Side chains at a nanobody interface with an ABM domain-containing protein

The target is an ABM domain-containing protein from Eubacteriales: MHEITLIVKYFIKDDMLNEFLAVLKNNGFPEVVQSENGCIEYNYFVPAFGKENVVVLIEKWESEKLQKEHLNTPHMQKMKTFKDSFVEKTTVEIF

The starting binder is a nanobody (VHH), numbered sequentially along its chain: QWQLVESGGGLVQAGGSLRLSCTASGFISNIILEAWYRQTAGNEREWVAFIYKDGDTDYAKSVKGRFTISRDNAKNTVYLQMNSLKPEDTAVYYCATFRPITRRKVKRHWGQGTPVTVSS

Predicted structure:
């Protein structure tokens, strides 16, 4: 089993960054994911400088299988329904 | 051109209930989400509840389980049912709509606000 790392970038619609972060927090992110089986790292970062409306999520999982199971959790299903209200574009890089 | 009109605010005893309404006067299309915010004196407006295009909802931790946001599309009206009110819920309540201008840009429309006072 190989650990995998994902770098996810959420490009946030203008002036919706604080709302996106508030909704994530009130849905238990990141802690609800950090408690999942196989989750090594799950943390959000915002740029300290610049005008980019981007939220970076760094995930590390014990295996690809466990990361795929994560995507099927109720909290991830909920997140997928609200994400598009705040996020213009999502990019994912897997290592 | 259109505006949001809030109603239903007032004075209520702790433990009581109020139902706020927010009605759009005019044509509105392509709404991303509708929201309630509130503002206490000397503070910024804070988020209370969202209702999304698909009807799903989210709430601030301080009101979850006590407040319910809902929508009646036929009346162009969004509601906030506030139960088990506490003195700390005292604020001016604002409704808001978020509409896309472009794929990236969003236009926010605010109502005039409706005051709510919860007495102990």
């Amino acid at each position: 089993m190989h650990e995998i790392t994902l770098i996810v970038k959420y490009f946030i619609k203008d002036d919706m960054l604080n709302e996106f972060l508030a909704v994530l927090k009130n849905n238990g992110f990141p802690e609800v994911v950090q408690s999942e089986n196989g989750c090594i790292e799950y943390n959000y970062f915002v740029p300290a400088f610049g005008k980019e409306n981007v939220v970076v999520l760094i995930e590390k999982w014990e295996s690809e299988k466990l990361q795929k199971e994560h995507l099927n959790t109720p909290h991830m299903q909920k997140m997928k329904t609200f994400k598009d209200s705040f996020v213009e574009k999502t990019t994912v890089e897997i290592f | 051109q259109w505006q949001l009109v809030e109603s239903g605010g007032g004075l209520v005893q702790a433990g009581g209930s109020l139902r706020l309404s927010c009605t759009a006067s005019g044509f509105i299309s392509n709404i991303i989400l509708e929201a309630w915010y509130r503002q206490t004196a000397g503070n910024e407006r804070e988020w209370v509840a969202f209702i999304y295009k698909d009807g799903d909802t989210d709430y601030a931790k301080s009101v979850k389980g006590r407040f319910t946001i809902s929508r009646d599309n036929a009346k162009n009206t969004v509601y906030l049912q506030m139960n088990s009110l506490k003195p700390e819920d005292t604020a001016v309540y604002y409704c808001a709509t978020f509409r896309p201008i472009t794929r990236r840009k969003v236009k926010r429309h605010w109502g005039q606000g409706t005051p709510v006072t919860v007495s102990s």

All structures and binding effects here are computed predictions, and none was measured in an experiment.

Say we engineer F50->D into the binder's CDR2. Is the prediction a gain, a loss, or no real change in binding? A large loss. The binder's F50 rests against E19, V23 and F86, all in helices of the target, whereas the mutant cannot be placed on the target with confidence. Aspartate removes the ring and brings a negative charge next to two nonpolar side chains and the acidic E19, which probably makes it costly to bury. The starting design remains the parent sequence, the best so far and the one on which the next mutant is built.

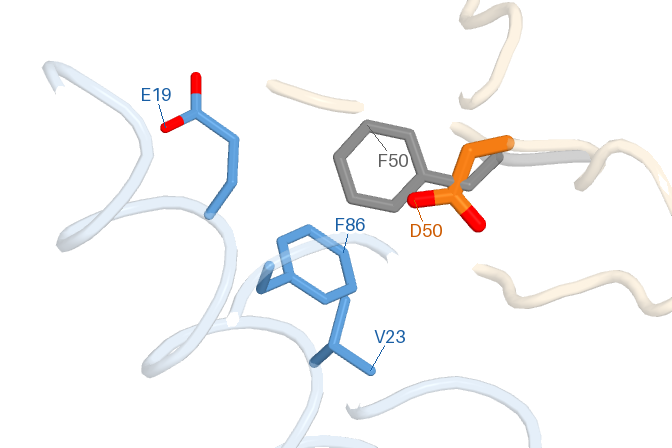
F50->D is laid onto the parent's pose near target E19, V23 and F86, with the old side chain in gray, the new one in orange and target residues in blue. Dashes in these pictures mark polar contacts in a single prediction; some don't hold up in repeat predictions, and the text doesn't count them.

Does Y52->D, also in CDR2, leave the target bound more firmly in the model than the parent sequence does? No, far less firmly. The binder's Y52 lies against a helical patch formed by target F82, S85 and F86, and with aspartate there no reliable complex emerges. A likely reason is that two phenylalanines offer a charged group little to replace the water it must shed. Y52 stays.

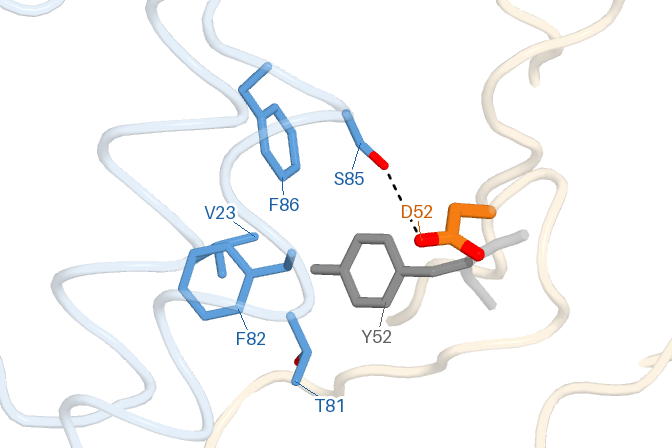
Y52->D is shown with target V23, T81, F82, S85 and F86.

True or false: the CDR3 mutant V106->D is predicted to outperform the parent sequence in binding the target. False, it is expected to underperform badly. The binder's V106 nestles against K13 and M16 in a target loop, and the mutant has no dependable binding position. An aspartate might seem a good partner for lysine, but the result suggests that this spot needs nonpolar contact with the methionine and the lysine's carbon chain. The valine is kept.

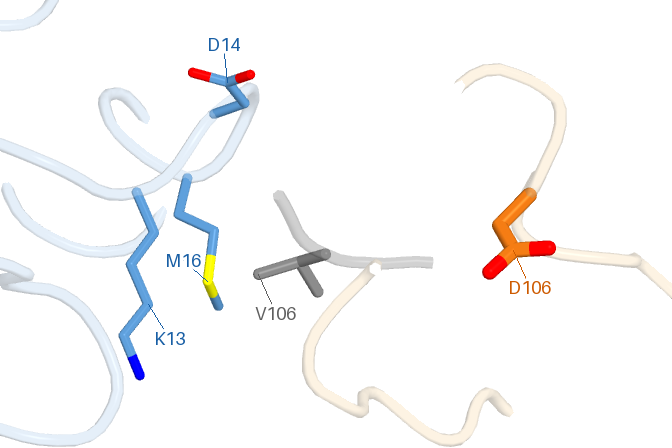
V106->D is laid onto the parent's pose beside target K13, D14 and M16.

Does Y52->N make this nanobody a better predicted binder? No, it is about the same. The ring's contacts with target F82, S85 and F86 give way to a hydrogen bond from N52 to the backbone of target T81. Nearby, binder D56 loses its salt bridge to target K78 and its hydrogen bond to T81, settling against T81 and F82 instead. Binder D58 also reaches F82, while binder W47 loses touch with target V23. These gains and losses seem to cancel, and the mutation is not carried forward.

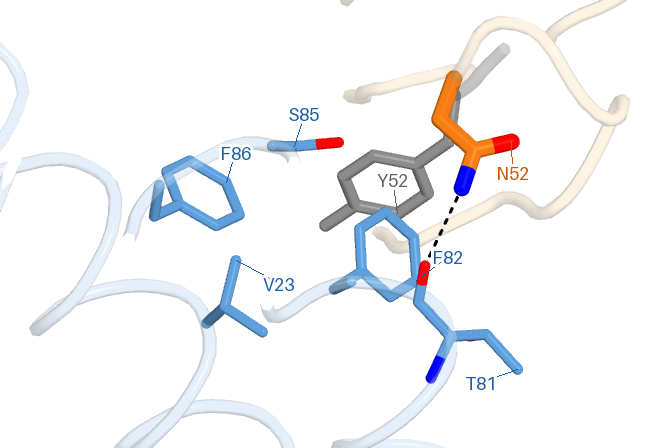
Y52->N is shown with target V23, T81, F82, S85 and F86.

Would R108->K, in CDR3, leave the nanobody binding the target any differently from the parent sequence? Yes, it is predicted to bind more strongly. Arginine and lysine both form a hydrogen bond to the backbone of target D15 and a salt bridge with target E19, so the contacts do not explain the difference. Perhaps lysine's smaller charged tip fits more easily between these partners. This mutant becomes the parent sequence.

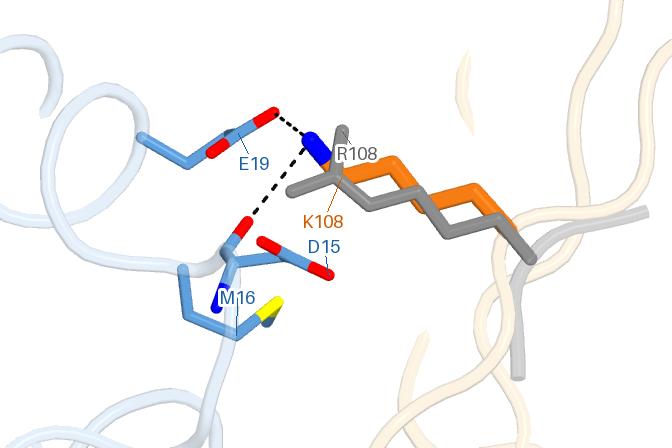
R108->K is shown with target D15, M16 and E19.

Say we engineer Y52->N into the binder now that it carries K108. Gain, loss, or no real change in predicted binding? A loss. N52 again exchanges the ring's packing for a hydrogen bond to the backbone of target T81. Binder D56, D58 and K61 gain contact with target T81, F82 and N26, respectively. However, target K78 loses both its salt bridge to binder D56 and its hydrogen bond to the backbone of binder T57, and D58 leaves target V23. The looser hold on K78 may tip the balance, and the same mutation can evidently fare differently in closely related parents. The tyrosine is retained.

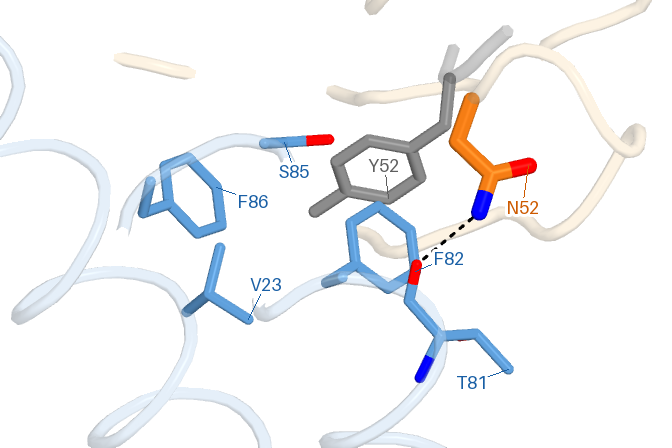
Y52->N in the K108 binder is shown with target V23, T81, F82, S85 and F86.

What about Y52->L: is the target expected to be bound more firmly than by the parent sequence? No, much less firmly. The tyrosine's fit against target F82, S85 and F86 is replaced by no trustworthy arrangement at all. Since nonpolar leucine does worse than polar asparagine, greasiness alone cannot be what this position needs. A branched side chain may be unable to supply either the flat face of tyrosine or the compensating hydrogen bond of asparagine. The parent sequence stands.

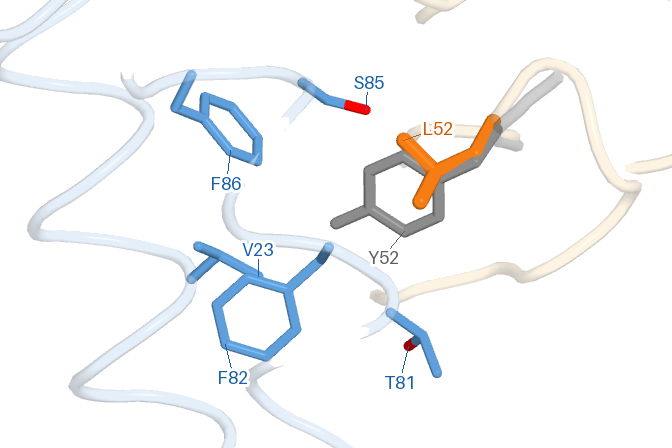
Y52->L is shown beside target V23, T81, F82, S85 and F86.

True or false: the F50->H mutant would beat the parent sequence in computed binding. False, it falls far short. Histidine keeps a ring where binder F50 meets target E19, V23 and F86, yet the model finds no convincing way to dock the mutant. Together with the aspartate result, this suggests that the site needs a nonpolar surface, which a smaller ring with polar nitrogens supplies poorly. F50 stays.

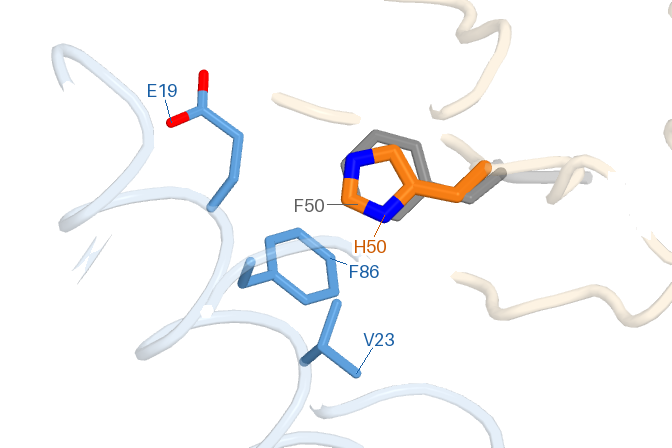
F50->H is shown with target E19, V23 and F86.

Does I32->V, in CDR1, make this a better binder in the model? No, a worse one. Both the binder's isoleucine and its replacement touch target S85. Valine is one carbon smaller and may fill the space less well or give its own loop less support, but the unchanged contact leaves the cause open. The isoleucine is kept.

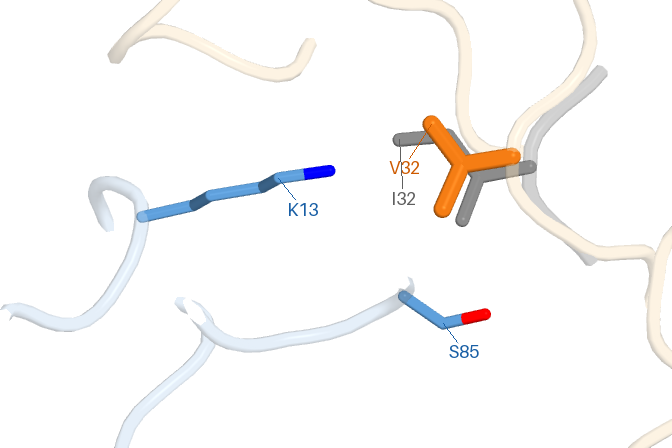
I32->V is shown with target K13 and S85.

Would K108->E change how the nanobody is predicted to bind, compared with the parent sequence? Yes, it is expected to bind far more weakly. Binder K108 donates a hydrogen bond to the backbone of target D15 and pairs with target E19, while the mutant's placement is uncertain. Glutamate can take over neither role, and its negative charge is probably repelled by this acidic part of the target. The mutation is dropped.

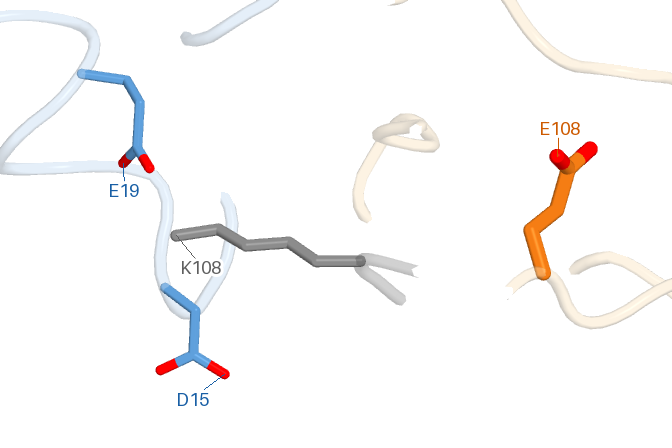
K108->E is laid onto the parent's pose beside target D15 and E19.

Say we put K108->V into the binder instead. Is the computed result a gain, a loss, or no real change? A loss. The short, uncharged valine makes no lasting contact with the target, so the links to target D15 and E19 disappear. The setback is smaller than with glutamate, which fits the idea that removing an attraction costs less than turning it into a repulsion. K108 remains.

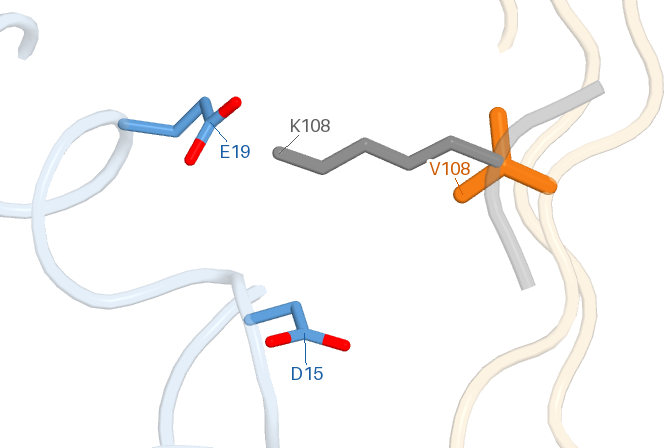
K108->V is shown with target D15 and E19.

Does R103->D, in CDR3, leave the target more firmly held than the parent sequence does? No, the predicted hold is about as firm. The binder's arginine only grazes target K13 and E88, and aspartate does the same. With so little engagement in this parent, even a reversal of charge appears to matter little. R103 is left in place.

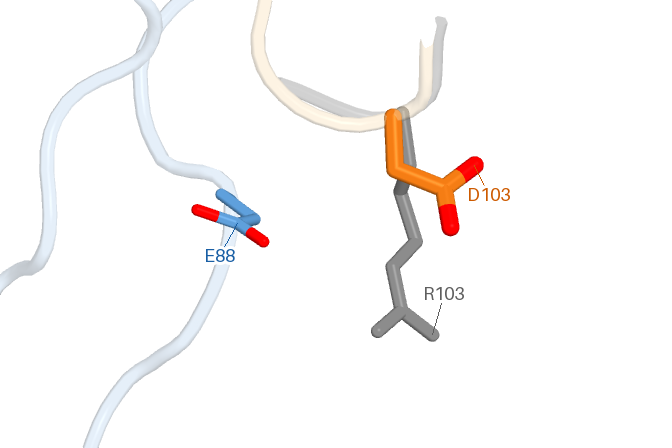
R103->D is shown with target E88.

True or false: the CDR1 mutant L33->Y is expected to bind better than the parent sequence. False, it is predicted to be far worse. Binder L33 sits against target F86, a residue also touched by binder F50 and Y52, and the tyrosine mutant yields no well-defined complex. There may be too little room in this cluster for a longer, rigid side chain. The leucine stays.

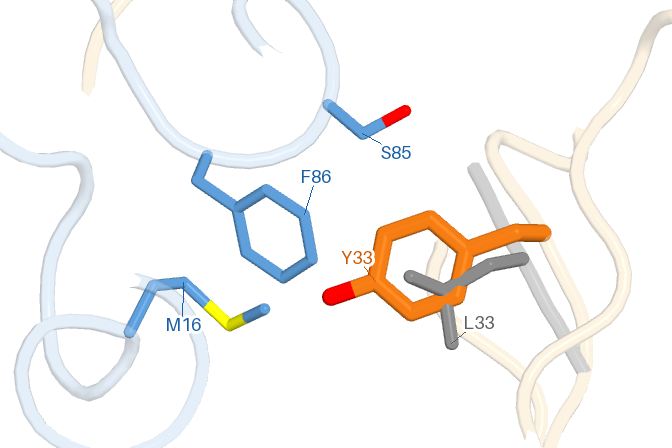
L33->Y is shown with target M16, S85 and F86.

Does T57->W, in CDR2, make this nanobody a better predicted binder? Yes, it does. Before and after the mutation, binder position 57 forms a hydrogen bond to target K78 through its backbone, and the new ring adds no contact with the target. The interface therefore offers no direct explanation. Tryptophan might steady the stretch that presents binder D56 and D58 to K78, though that is conjecture. W57 joins K108 in the parent sequence.

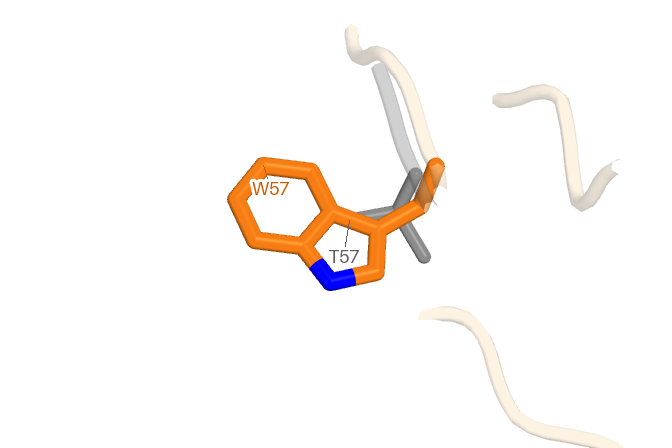
T57->W is shown with no target residue close enough to be drawn.

Would L33->W leave the modelled binding any different from that of the new parent sequence? Yes, much weaker. Where the binder's leucine fits against target F86, tryptophan leaves the nanobody without a credible position on the target. Both large aromatic replacements at this position fare badly, which strengthens the inference that space is tight. L33 is retained.

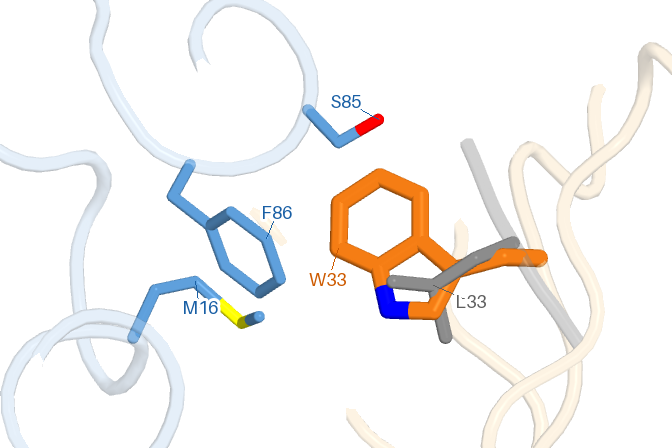
L33->W is shown with target M16, S85 and F86.

Say we engineer Y59->W into the binder's CDR2. Gain, loss, or no real change in expected binding? A large loss. The backbone at position 59 forms a hydrogen bond to target N26 with either side chain, so the contacts do not account for the drop. The bulkier ring may disturb packing within the nanobody itself. The parent sequence keeps Y59.

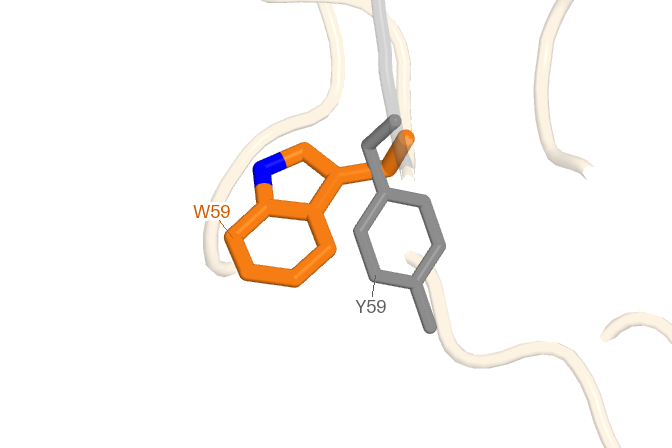
Y59->W is shown with no target residue near enough to appear.

Does the reversion K108->R, with W57 now present, leave the target bound more firmly than the parent sequence does? No, less firmly, according to the prediction. Arginine preserves the hydrogen bond to the backbone of target D15 and the salt bridge with target E19, but lacks the close packing against D15 that lysine has in this parent. Binder R104 also loses its packing against target D14. Lysine comes out ahead in both backgrounds, possibly because it lets CDR3 sit more snugly on this target loop, and it is kept.

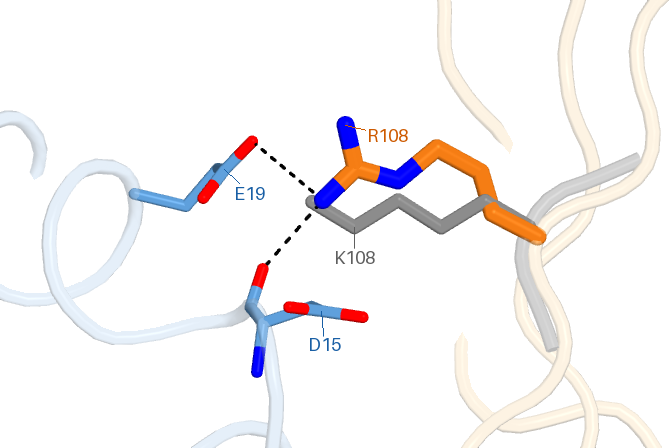
K108->R is shown with target D15 and E19.

True or false: the CDR3 mutant P100->E would outperform the parent sequence in predicted binding. True, and by a wide margin. The binder's proline has no persistent contact with the target, whereas E100 forms a salt bridge with target K13. Binder K108 also gains a salt bridge with target D15, while binder I32 loses contact with target S85. The new charge pairs plausibly drive the gain, and removing proline's backbone constraint may help the loop to form them. E100 is carried forward.

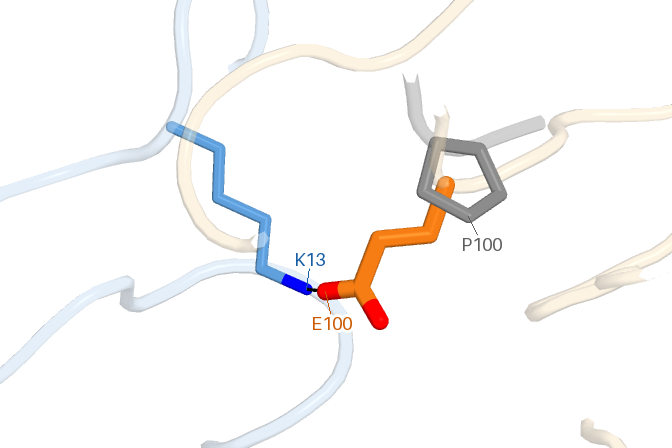
P100->E is shown with target K13.

The best design overall is T57->W + P100->E + R108->K, predicted to bind far better than the starting nanobody and with a confidently modelled interface: QWQLVESGGGLVQAGGSLRLSCTASGFISNIILEAWYRQTAGNEREWVAFIYKDGDWDYAKSVKGRFTISRDNAKNTVYLQMNSLKPEDTAVYYCATFREITRRKVKKHWGQGTPVTVSS

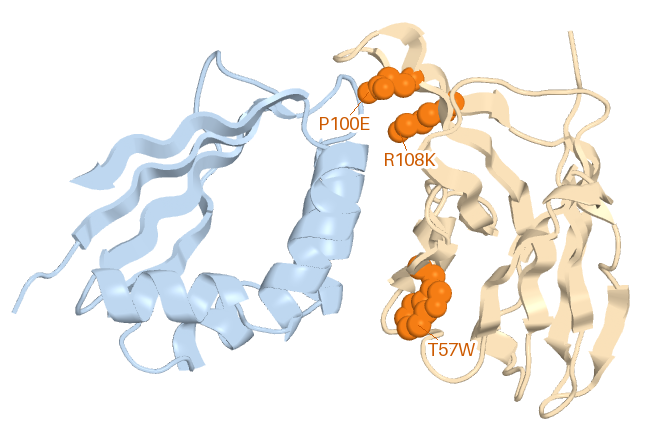
The whole final complex is shown with the target in pale blue, the binder in pale orange and the side chains that differ from the start as orange spheres.

The predictions favor a binder that covers the target's helical surface around V23, F82 and F86 with closely fitted, largely nonpolar side chains. That means leucine at binder position 33, phenylalanine at 50 and tyrosine at 52, where asparagine at best breaks even. Around this core, binder W47 lies against target A22, V23 and N26, binder Y37 forms a hydrogen bond to target E19, and binder D56 and D58 pair with target K78, although no mutant tests these positions. Tryptophan at 57, tyrosine at 59 and isoleucine at 32 are also preferred in the binder, for reasons the contacts leave unclear.

Along the target's K13 to E19 stretch, the predictions favor a CDR3 with matching charges: glutamate at 100 for target K13, and lysine in preference to arginine at 108 for target D15 and E19. Binder V106 and F98 provide nonpolar cover for target M16, and binder R104 pairs with target D14. In the final complex, binder R103 also pairs with target D84 and bonds to the backbone of V87 and E88, despite lying near the like charge of K13, so its earlier tolerance of aspartate may no longer hold. The binder changes to avoid, on these predictions, are an acidic side chain at 50, 52, 106 or 108, histidine at 50, leucine at 52, a large aromatic ring at 33, tryptophan at 59, and removal of the positive charge at 108.